# Fitting a minibinder to an isochorismatase-like protein

The binder covers a patch of helices and neighbouring loops on an isochorismatase-like domain-containing protein from Pseudomonadota. This surface mixes nonpolar and charged side chains, and the 65-residue minibinder meets it mainly through helix 3. All structures and binding effects here come from computation rather than measurement.

Target sequence: MLIQASNSILIVIDVQAYFLDKLPACQRVKLVSRIAWLMRVAGYLDIPIIATAENIQDLGDLLPALKTLLPNSLPVFDKFSFGLLAQADIRKALEDVRKSEVVLVGMETDVCVAHSALQLHAAGYRPLVIADATASPEPNHVAGLKRMENAGIMITNTKGVFYEWVRDVPSAARLRNQLGPDLPTGLIL

Starting binder: SPDIEELVEALREDGGPGLARILERIAAKKAAEGGVGEKADNEVVDQFLAEMVVYLFIDPDARRQ

Modelled complex:
Amino acid sequence: MLIQASNSILIVIDVQAYFLDKLPACQRVKLVSRIAWLMRVAGYLDIPIIATAENIQDLGDLLPALKTLLPNSLPVFDKFSFGLLAQADIRKALEDVRKSEVVLVGMETDVCVAHSALQLHAAGYRPLVIADATASPEPNHVAGLKRMENAGIMITNTKGVFYEWVRDVPSAARLRNQLGPDLPTGLIL
Amino acid sequence: SPDIEELVEALREDGGPGLARILERIAAKKAAEGGVGEKADNEVVDQFLAEMVVYLFIDPDARRQ
């Protein structure tokens, strides 16, 4: 069943320099541009955003480039569990927004993303993992995607979720006009 | 550094000469401050990520300059 924007929340998981530094520089550029773009898409569609950062004191805050795109009223959650639902304040924030379709981006695919997707799925949510907006050093990324796919987790890419959210030609055209002509590095719609 | 030079070349080849110039400027500044090695490279990329987001999505007219 297609994802609906009105039932969606975007969760930006642990996009921190500590984790980015494990990736080739070219991959960091693509990942961050896709996540930033998806956050802007979510903003124009009134899709709520939750962001987390693992152990901010030791590993650093959410990447400043992405933090500027968050609504000022929402905190970056300091996360000490690998999965989102295992931490009470994050779990409560998710319950309070009352969105059943949870779009996941960020790092690391095989750890915090996978743990979150599996826990969300078990709790009755419909998690959707964005394969090209998640990352982990290979082969861990592919292993994380396969683990989630074998558990029945919905997996698509940045292009896929964009079109599921906008649904038709006029809506896509209007949103692309609002977003401007520039796309994430290397993305073809 | 070889990793930064590879990224500059990739940006030029993929039709991003504006982004390539931004990265070159940041890398040159870091080198002038005596920055070398992996930590310096990561700092260059971190700064580039911030300027890239602004260039692509916050100030789209920057490409015309």

Every change is made in the binder. Each variant is compared with the parent, the best design up to that point, and its changes carry forward only if it becomes the new parent.

## Helix 3 and a binder loop

Binder Phe48 rests against target Val29. Is predicted binding increased, decreased or unchanged by F48W?

Result: Greatly decreased. No reliable bound arrangement emerges, so the cause is uncertain, but tryptophan's larger ring may not fit.

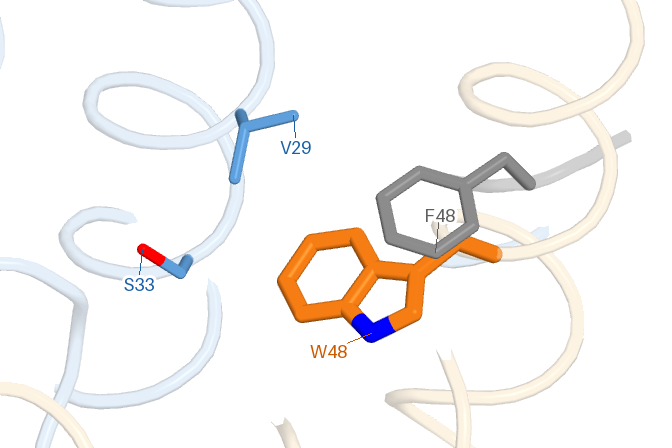
F48W beside target Val29 and Ser33, with the old side chain gray, the new one orange and target residues blue. Throughout, dashed lines are the polar contacts of just the one model drawn; only those that persist from model to model count as bonds in the text.

Binder Gly16, in a loop, has no lasting target contact. Is G16R tolerated without loss of predicted affinity?

Result: Yes, and predicted affinity even improves, making this the parent. Arg16 forms a salt bridge with target Asp182 and a hydrogen bond to the backbone of target Leu183. A long, positive side chain seems to suit this acidic loop.

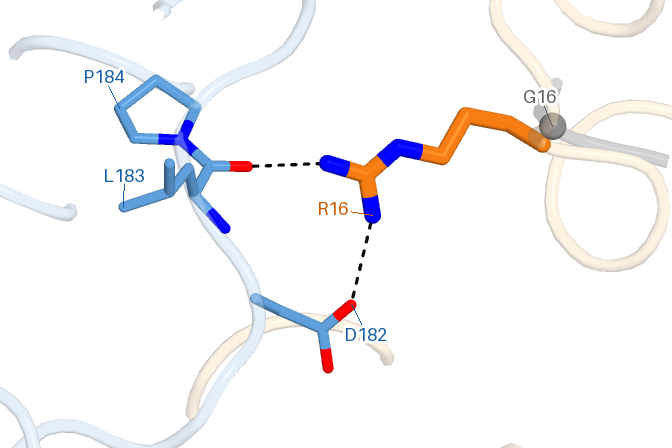
G16R with target Asp182, Leu183 and Pro184.

Binder Phe57 nestles among target Ser33, Ala36, Trp37, Arg40, Leu183 and Pro184, with a backbone hydrogen bond to Arg40. Does F57D improve predicted binding, or is it a liability?

Result: It is a severe liability. Asp57 touches only target Arg40, forming a salt bridge that apparently cannot replace the ring's broad packing.

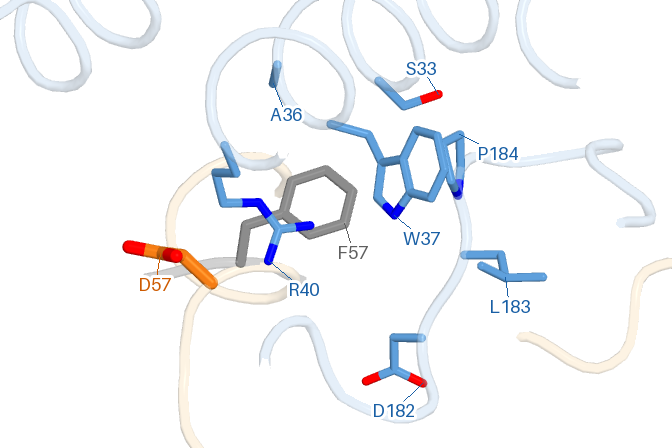
F57D among target Ser33, Ala36, Trp37, Arg40 and Leu183.

## Along helices 3 and 4

Binder Asn42 touches target Asp21 and hydrogen-bonds to target Arg28. Target Asp182 lies against binder Leu56 and pairs with binder Arg63. Do N42D, L56D and R63L together raise, lower or preserve predicted binding?

Result: They lower it sharply, leaving no dependable model of the complex. Both new aspartates could repel target aspartates, though the blame cannot be apportioned.

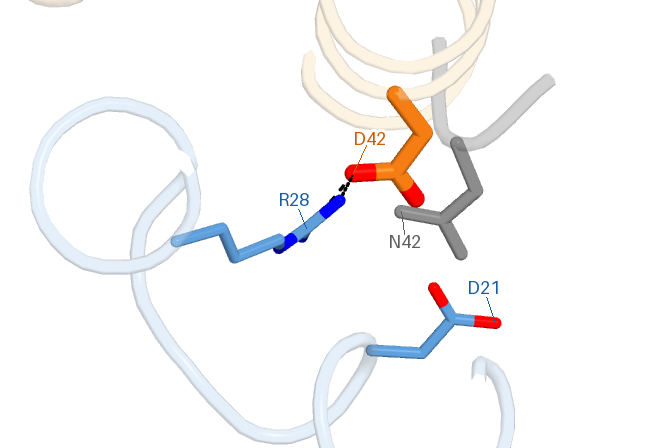
N42D beside target Asp21 and Arg28.

Binder Asp61 makes no regular contact with the target. Is the D61E variant expected to bind more tightly or more loosely than the parent?

Result: Neither; it is predicted to bind about as well. Glu61 keeps the charge and likewise stays clear of the target.

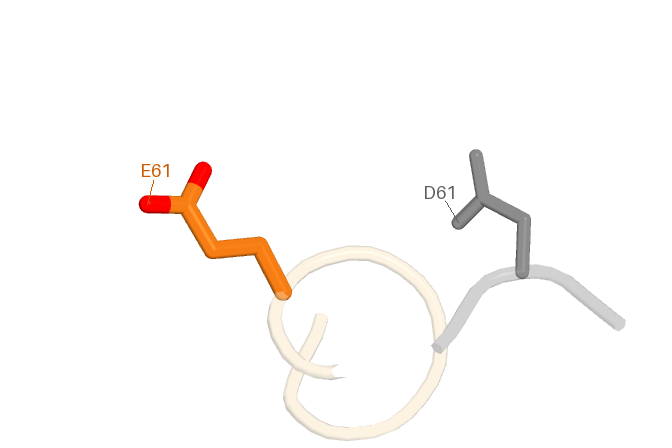
D61E, with the old binder overlaid on the new pose and no target residue close enough to draw.

Binder Val53 sits against target Ala36 and Ala65. Does V53A leave computed binding increased, decreased or unchanged?

Result: Greatly decreased, and the binder cannot be placed reliably. Alanine is probably too short to fill the space beside these small target residues.

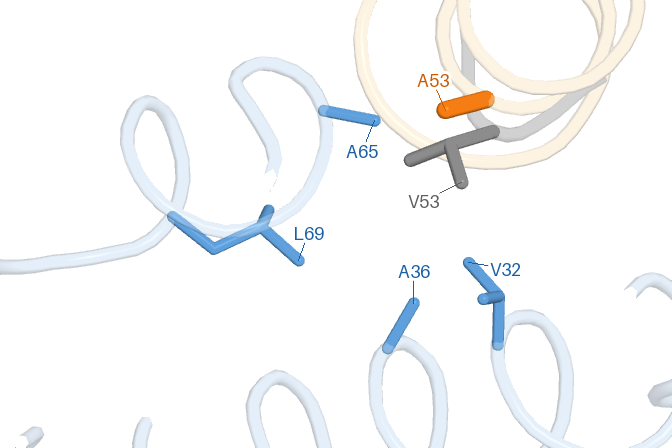
V53A with target Val32, Ala36, Ala65 and Leu69.

Binder Asn42 meets target Asp21 and Arg28, while binder Val45 and Phe48 touch target Ala25 and Val29, respectively. Are N42K, V45N and F48L jointly tolerated without loss of predicted affinity?

Result: No, much of it is lost, and no convincing complex emerges. Lysine may repel target Arg28, and the other changes may weaken nonpolar packing, but none is tested alone.

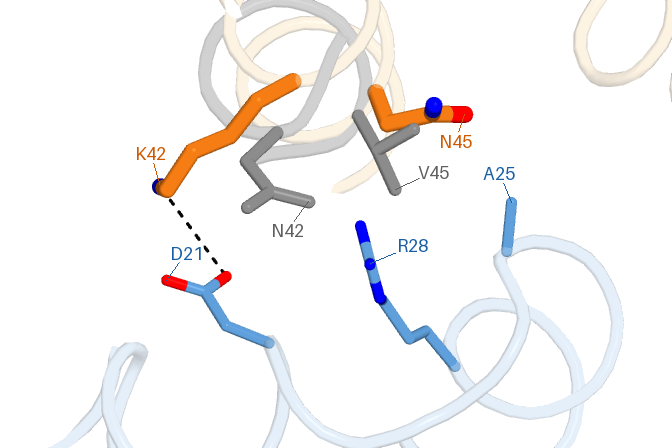
N42K and V45N near target Asp21, Ala25 and Arg28.

Binder Leu56 lies against target Asp182. Is L56R a predicted improvement or a liability?

Result: A major liability. Arg56 only grazes target Arg40, the binder shifts, and its Phe57 loses packing against target Trp37 and Arg40. Although the acidic neighbour might seem to invite a positive charge, target Arg40 may repel one.

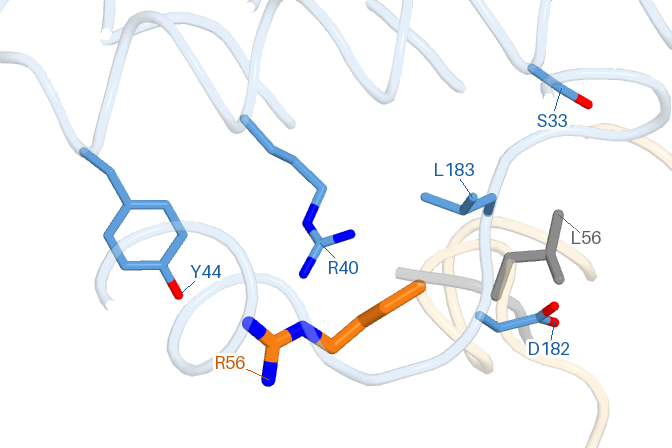
L56R amid target Ser33, Arg40, Tyr44, Asp182 and Leu183.

Consider R63A, at the helix 4 arginine that forms a salt bridge with target Asp182. Does it raise, lower or preserve modelled binding?

Result: It preserves it, although Ala63 makes no lasting contact. The bridge may be dispensable because binder Arg16 also pairs with that aspartate.

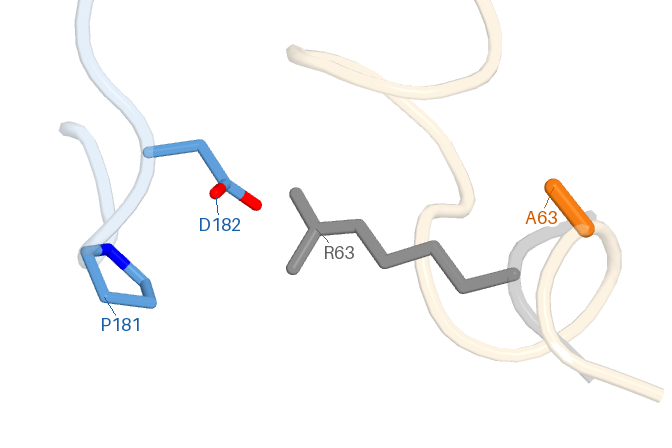
R63A near target Pro181 and Asp182.

## The helix 1 edge

Binder Ala10 has no consistent target partner. Is the A10Y variant predicted to bind more tightly or more loosely than the parent?

Result: More tightly, and it becomes the parent. Tyr10 reaches target Cys26, Lys30 and Thr185, while binder Asp14 and Val45 gain contact with target Thr185 and Arg28, respectively. The ring probably spans a gap between target helix and loop that alanine leaves open.

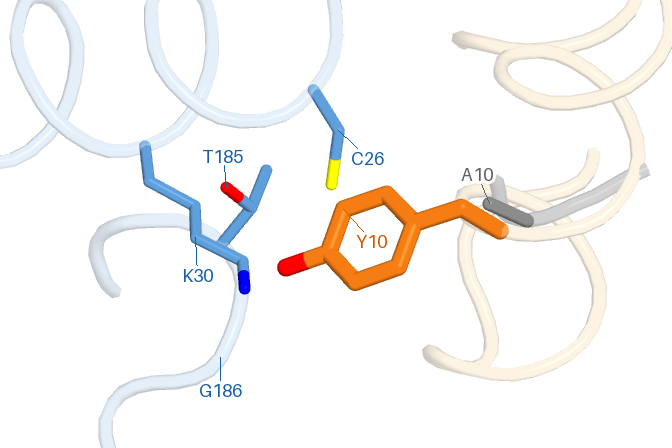
A10Y with target Cys26, Lys30, Thr185 and Gly186.

Binder Asp3 also lacks a regular target contact. Is predicted binding increased, decreased or unchanged by D3E?

Result: Essentially unchanged. The longer Glu3 touches target Ala25 and hydrogen-bonds to its backbone, while binder Val45 loses contact with target Arg28. An exposed hydrogen bond may add little because water competes for it.

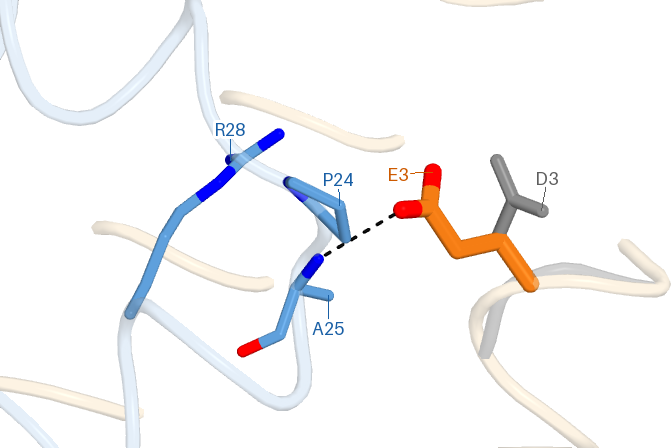
D3E beside target Pro24, Ala25 and Arg28.

## The helix 3 face and its surroundings

Binder Leu56 still touches target Asp182. Is L56K tolerated without loss of computed affinity?

Result: No, it falls steeply. Lys56 makes a backbone hydrogen bond with target Arg40 but no salt bridge, and binder Leu49 and Met52 lose some packing. As with arginine, charge seems to unsettle the neighbouring contacts.

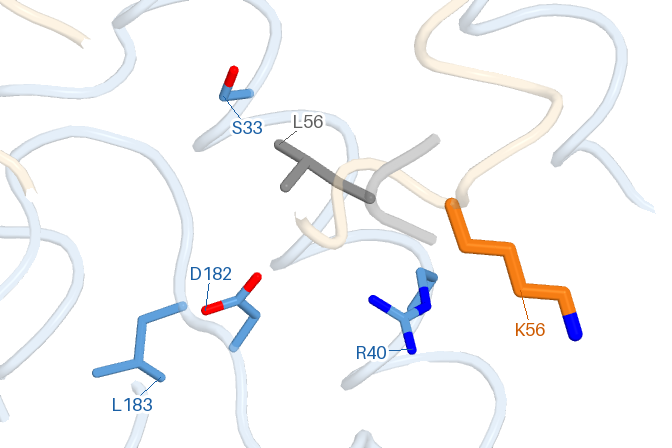
L56K with target Ser33, Arg40, Asp182 and Leu183.

Binder Ala50 brushes target Ala65, and binder Leu56 and Arg63 both meet target Asp182. Does combining A50S, L56D and R63I improve predicted binding, or is it a liability?

Result: It is a serious liability. Ser50 skims target Leu63 and Ala65, binder Ile63 has no steady partner, and Asp56 sits near the like charge of target Asp182. That repulsion is a plausible cause, since R63A is neutral, but the combination cannot prove it.

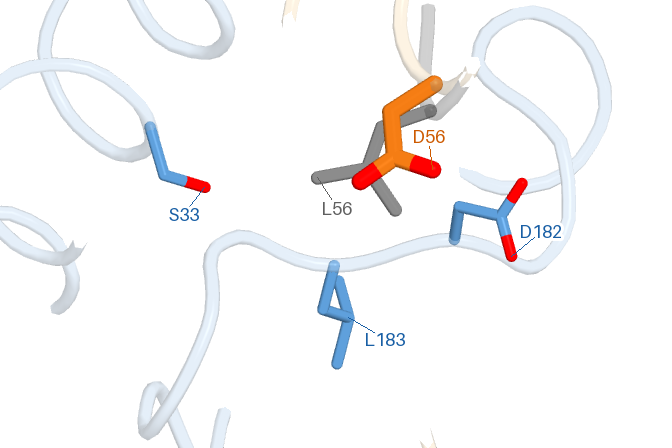
L56D near target Ser33, Asp182 and Leu183.

Binder Arg16 engages target Asp182 and Leu183, binder Met52 covers target Val29, Val32 and Ser33, and binder Ile58 touches target Leu69. Do R16P, M52R and I58P together raise, lower or preserve expected binding?

Result: They lower it drastically, with no trustworthy placement of the binder. Arg52 may bury a charge and the prolines may distort the loops, but their effects cannot be separated.

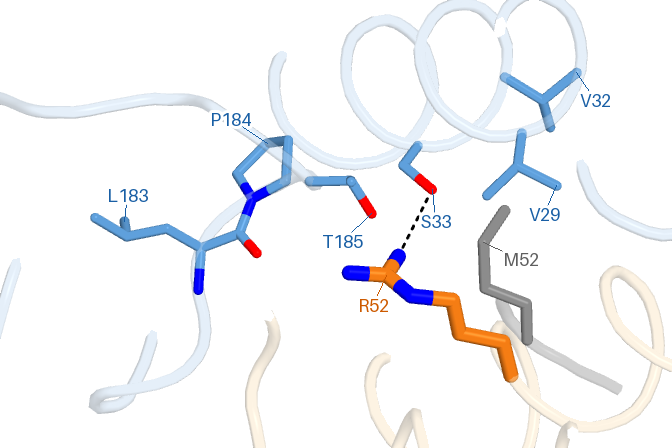
M52R with target Val29, Val32, Ser33 and Leu183.

Binder Leu7 touches target Ala25, Cys26 and Val29, binder Leu56 meets target Asp182, and binder Phe57 fills the site around target Trp37. With L7V, L56V and F57V, is predicted binding tighter or looser?

Result: Looser. Val7 no longer reaches target Val29, Val56 only brushes target Arg40 and Asp182, and Val57 rests on just target Arg40 and Leu69. All remain nonpolar, which suggests that size and shape matter too.

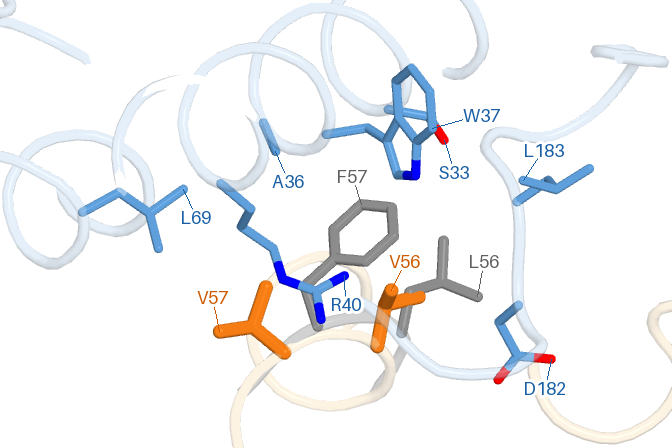
F57V and L56V among target Ala36, Trp37, Arg40, Leu69 and Asp182.

Binder Asp3 has no regular partner, binder Asp46 lies near the like-charged target Asp21, and binder Ala50 scarcely reaches target Ala65. Is computed binding increased, decreased or unchanged by D3E, D46T and A50N together?

Result: Increased, and this variant becomes the parent. Asn50 packs against target Leu63, Pro64 and Ala65 and hydrogen-bonds to the Ala65 backbone. Thr46 lightly touches target Ala17, Asp21 and Leu63, and Glu3 again bonds to target Ala25. Binder Arg16 and Arg63 lose their salt bridges. Since D3E alone is neutral, the gain probably reflects relieved repulsion at position 46, the Asn50 contacts, or both.

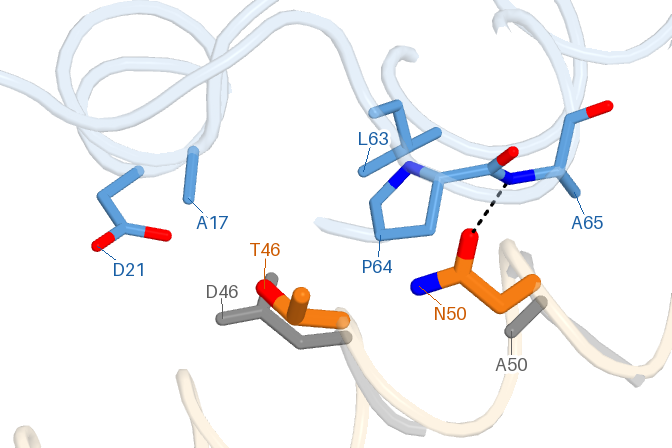
A50N and D46T with target Ala17, Asp21, Leu63, Pro64 and Ala65.

Binder Leu49 lies on target Arg28, Val29 and Val32. Is L49I tolerated without loss of predicted affinity?

Result: Yes, with predicted affinity about unchanged. Ile49 keeps the same partners, so either branching pattern appears to fit.

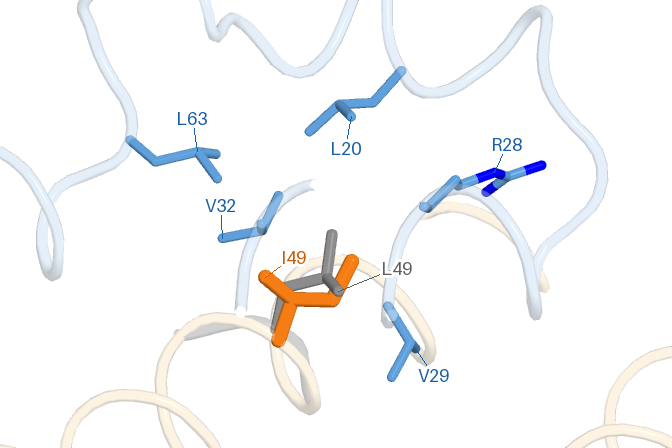
L49I among target Leu20, Arg28, Val29, Val32 and Leu63.

Binder Arg16 hydrogen-bonds to the backbone of target Leu183. Does R16K improve modelled binding, or is it a liability?

Result: Neither; it is neutral. Lys16 only skims target Leu183, Pro184 and Thr185, while binder Arg63 regains its bridge to target Asp182. Positive charge near this loop may matter more than any particular bond.

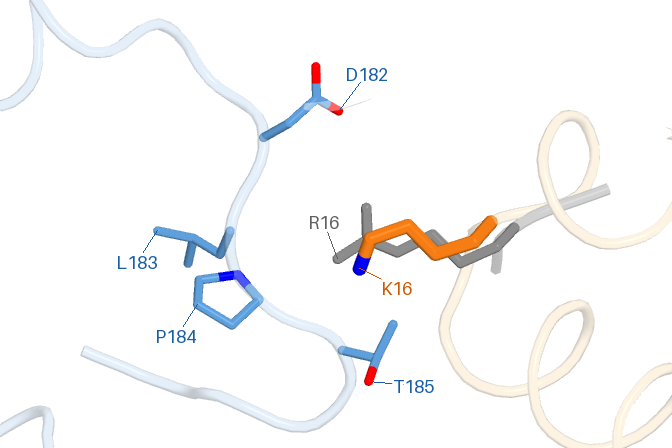
R16K beside target Asp182, Leu183, Pro184 and Thr185.

## The whole interface

The best design carries D3E, A10Y, G16R, D46T and A50N. It is predicted to bind far better than the starting binder, and its interface is modelled with confidence.

Best binder: SPEIEELVEYLREDGRPGLARILERIAAKKAAEGGVGEKADNEVVTQFLNEMVVYLFIDPDARRQ

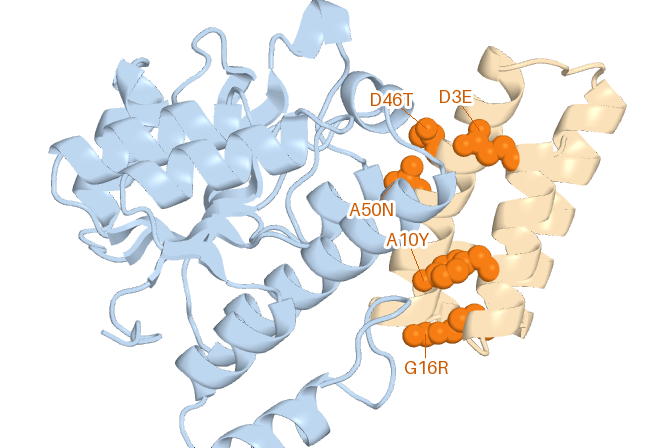
The final complex, with the target pale blue, the binder pale orange and side chains that differ from the start as orange spheres.

The predictions favor a nonpolar face on binder helix 3: phenylalanine at 57 beside target Trp37, valine at 53, leucine at 56, phenylalanine at 48, and leucine or isoleucine at 49. Binder Leu7, Met52 and Ile58 extend that packing, though none is tested alone. Around this core, they favor tyrosine at 10, a long positive side chain at 16, and threonine at 46 together with asparagine at 50. Positions 3, 61 and 63 tolerate the single changes tried.

They disfavor charge at 56, aspartate at 57, a smaller side chain at 53 and a bulkier ring at 48. On this surface, keeping well-fitted packing appears to matter more to predicted binding than adding a salt bridge.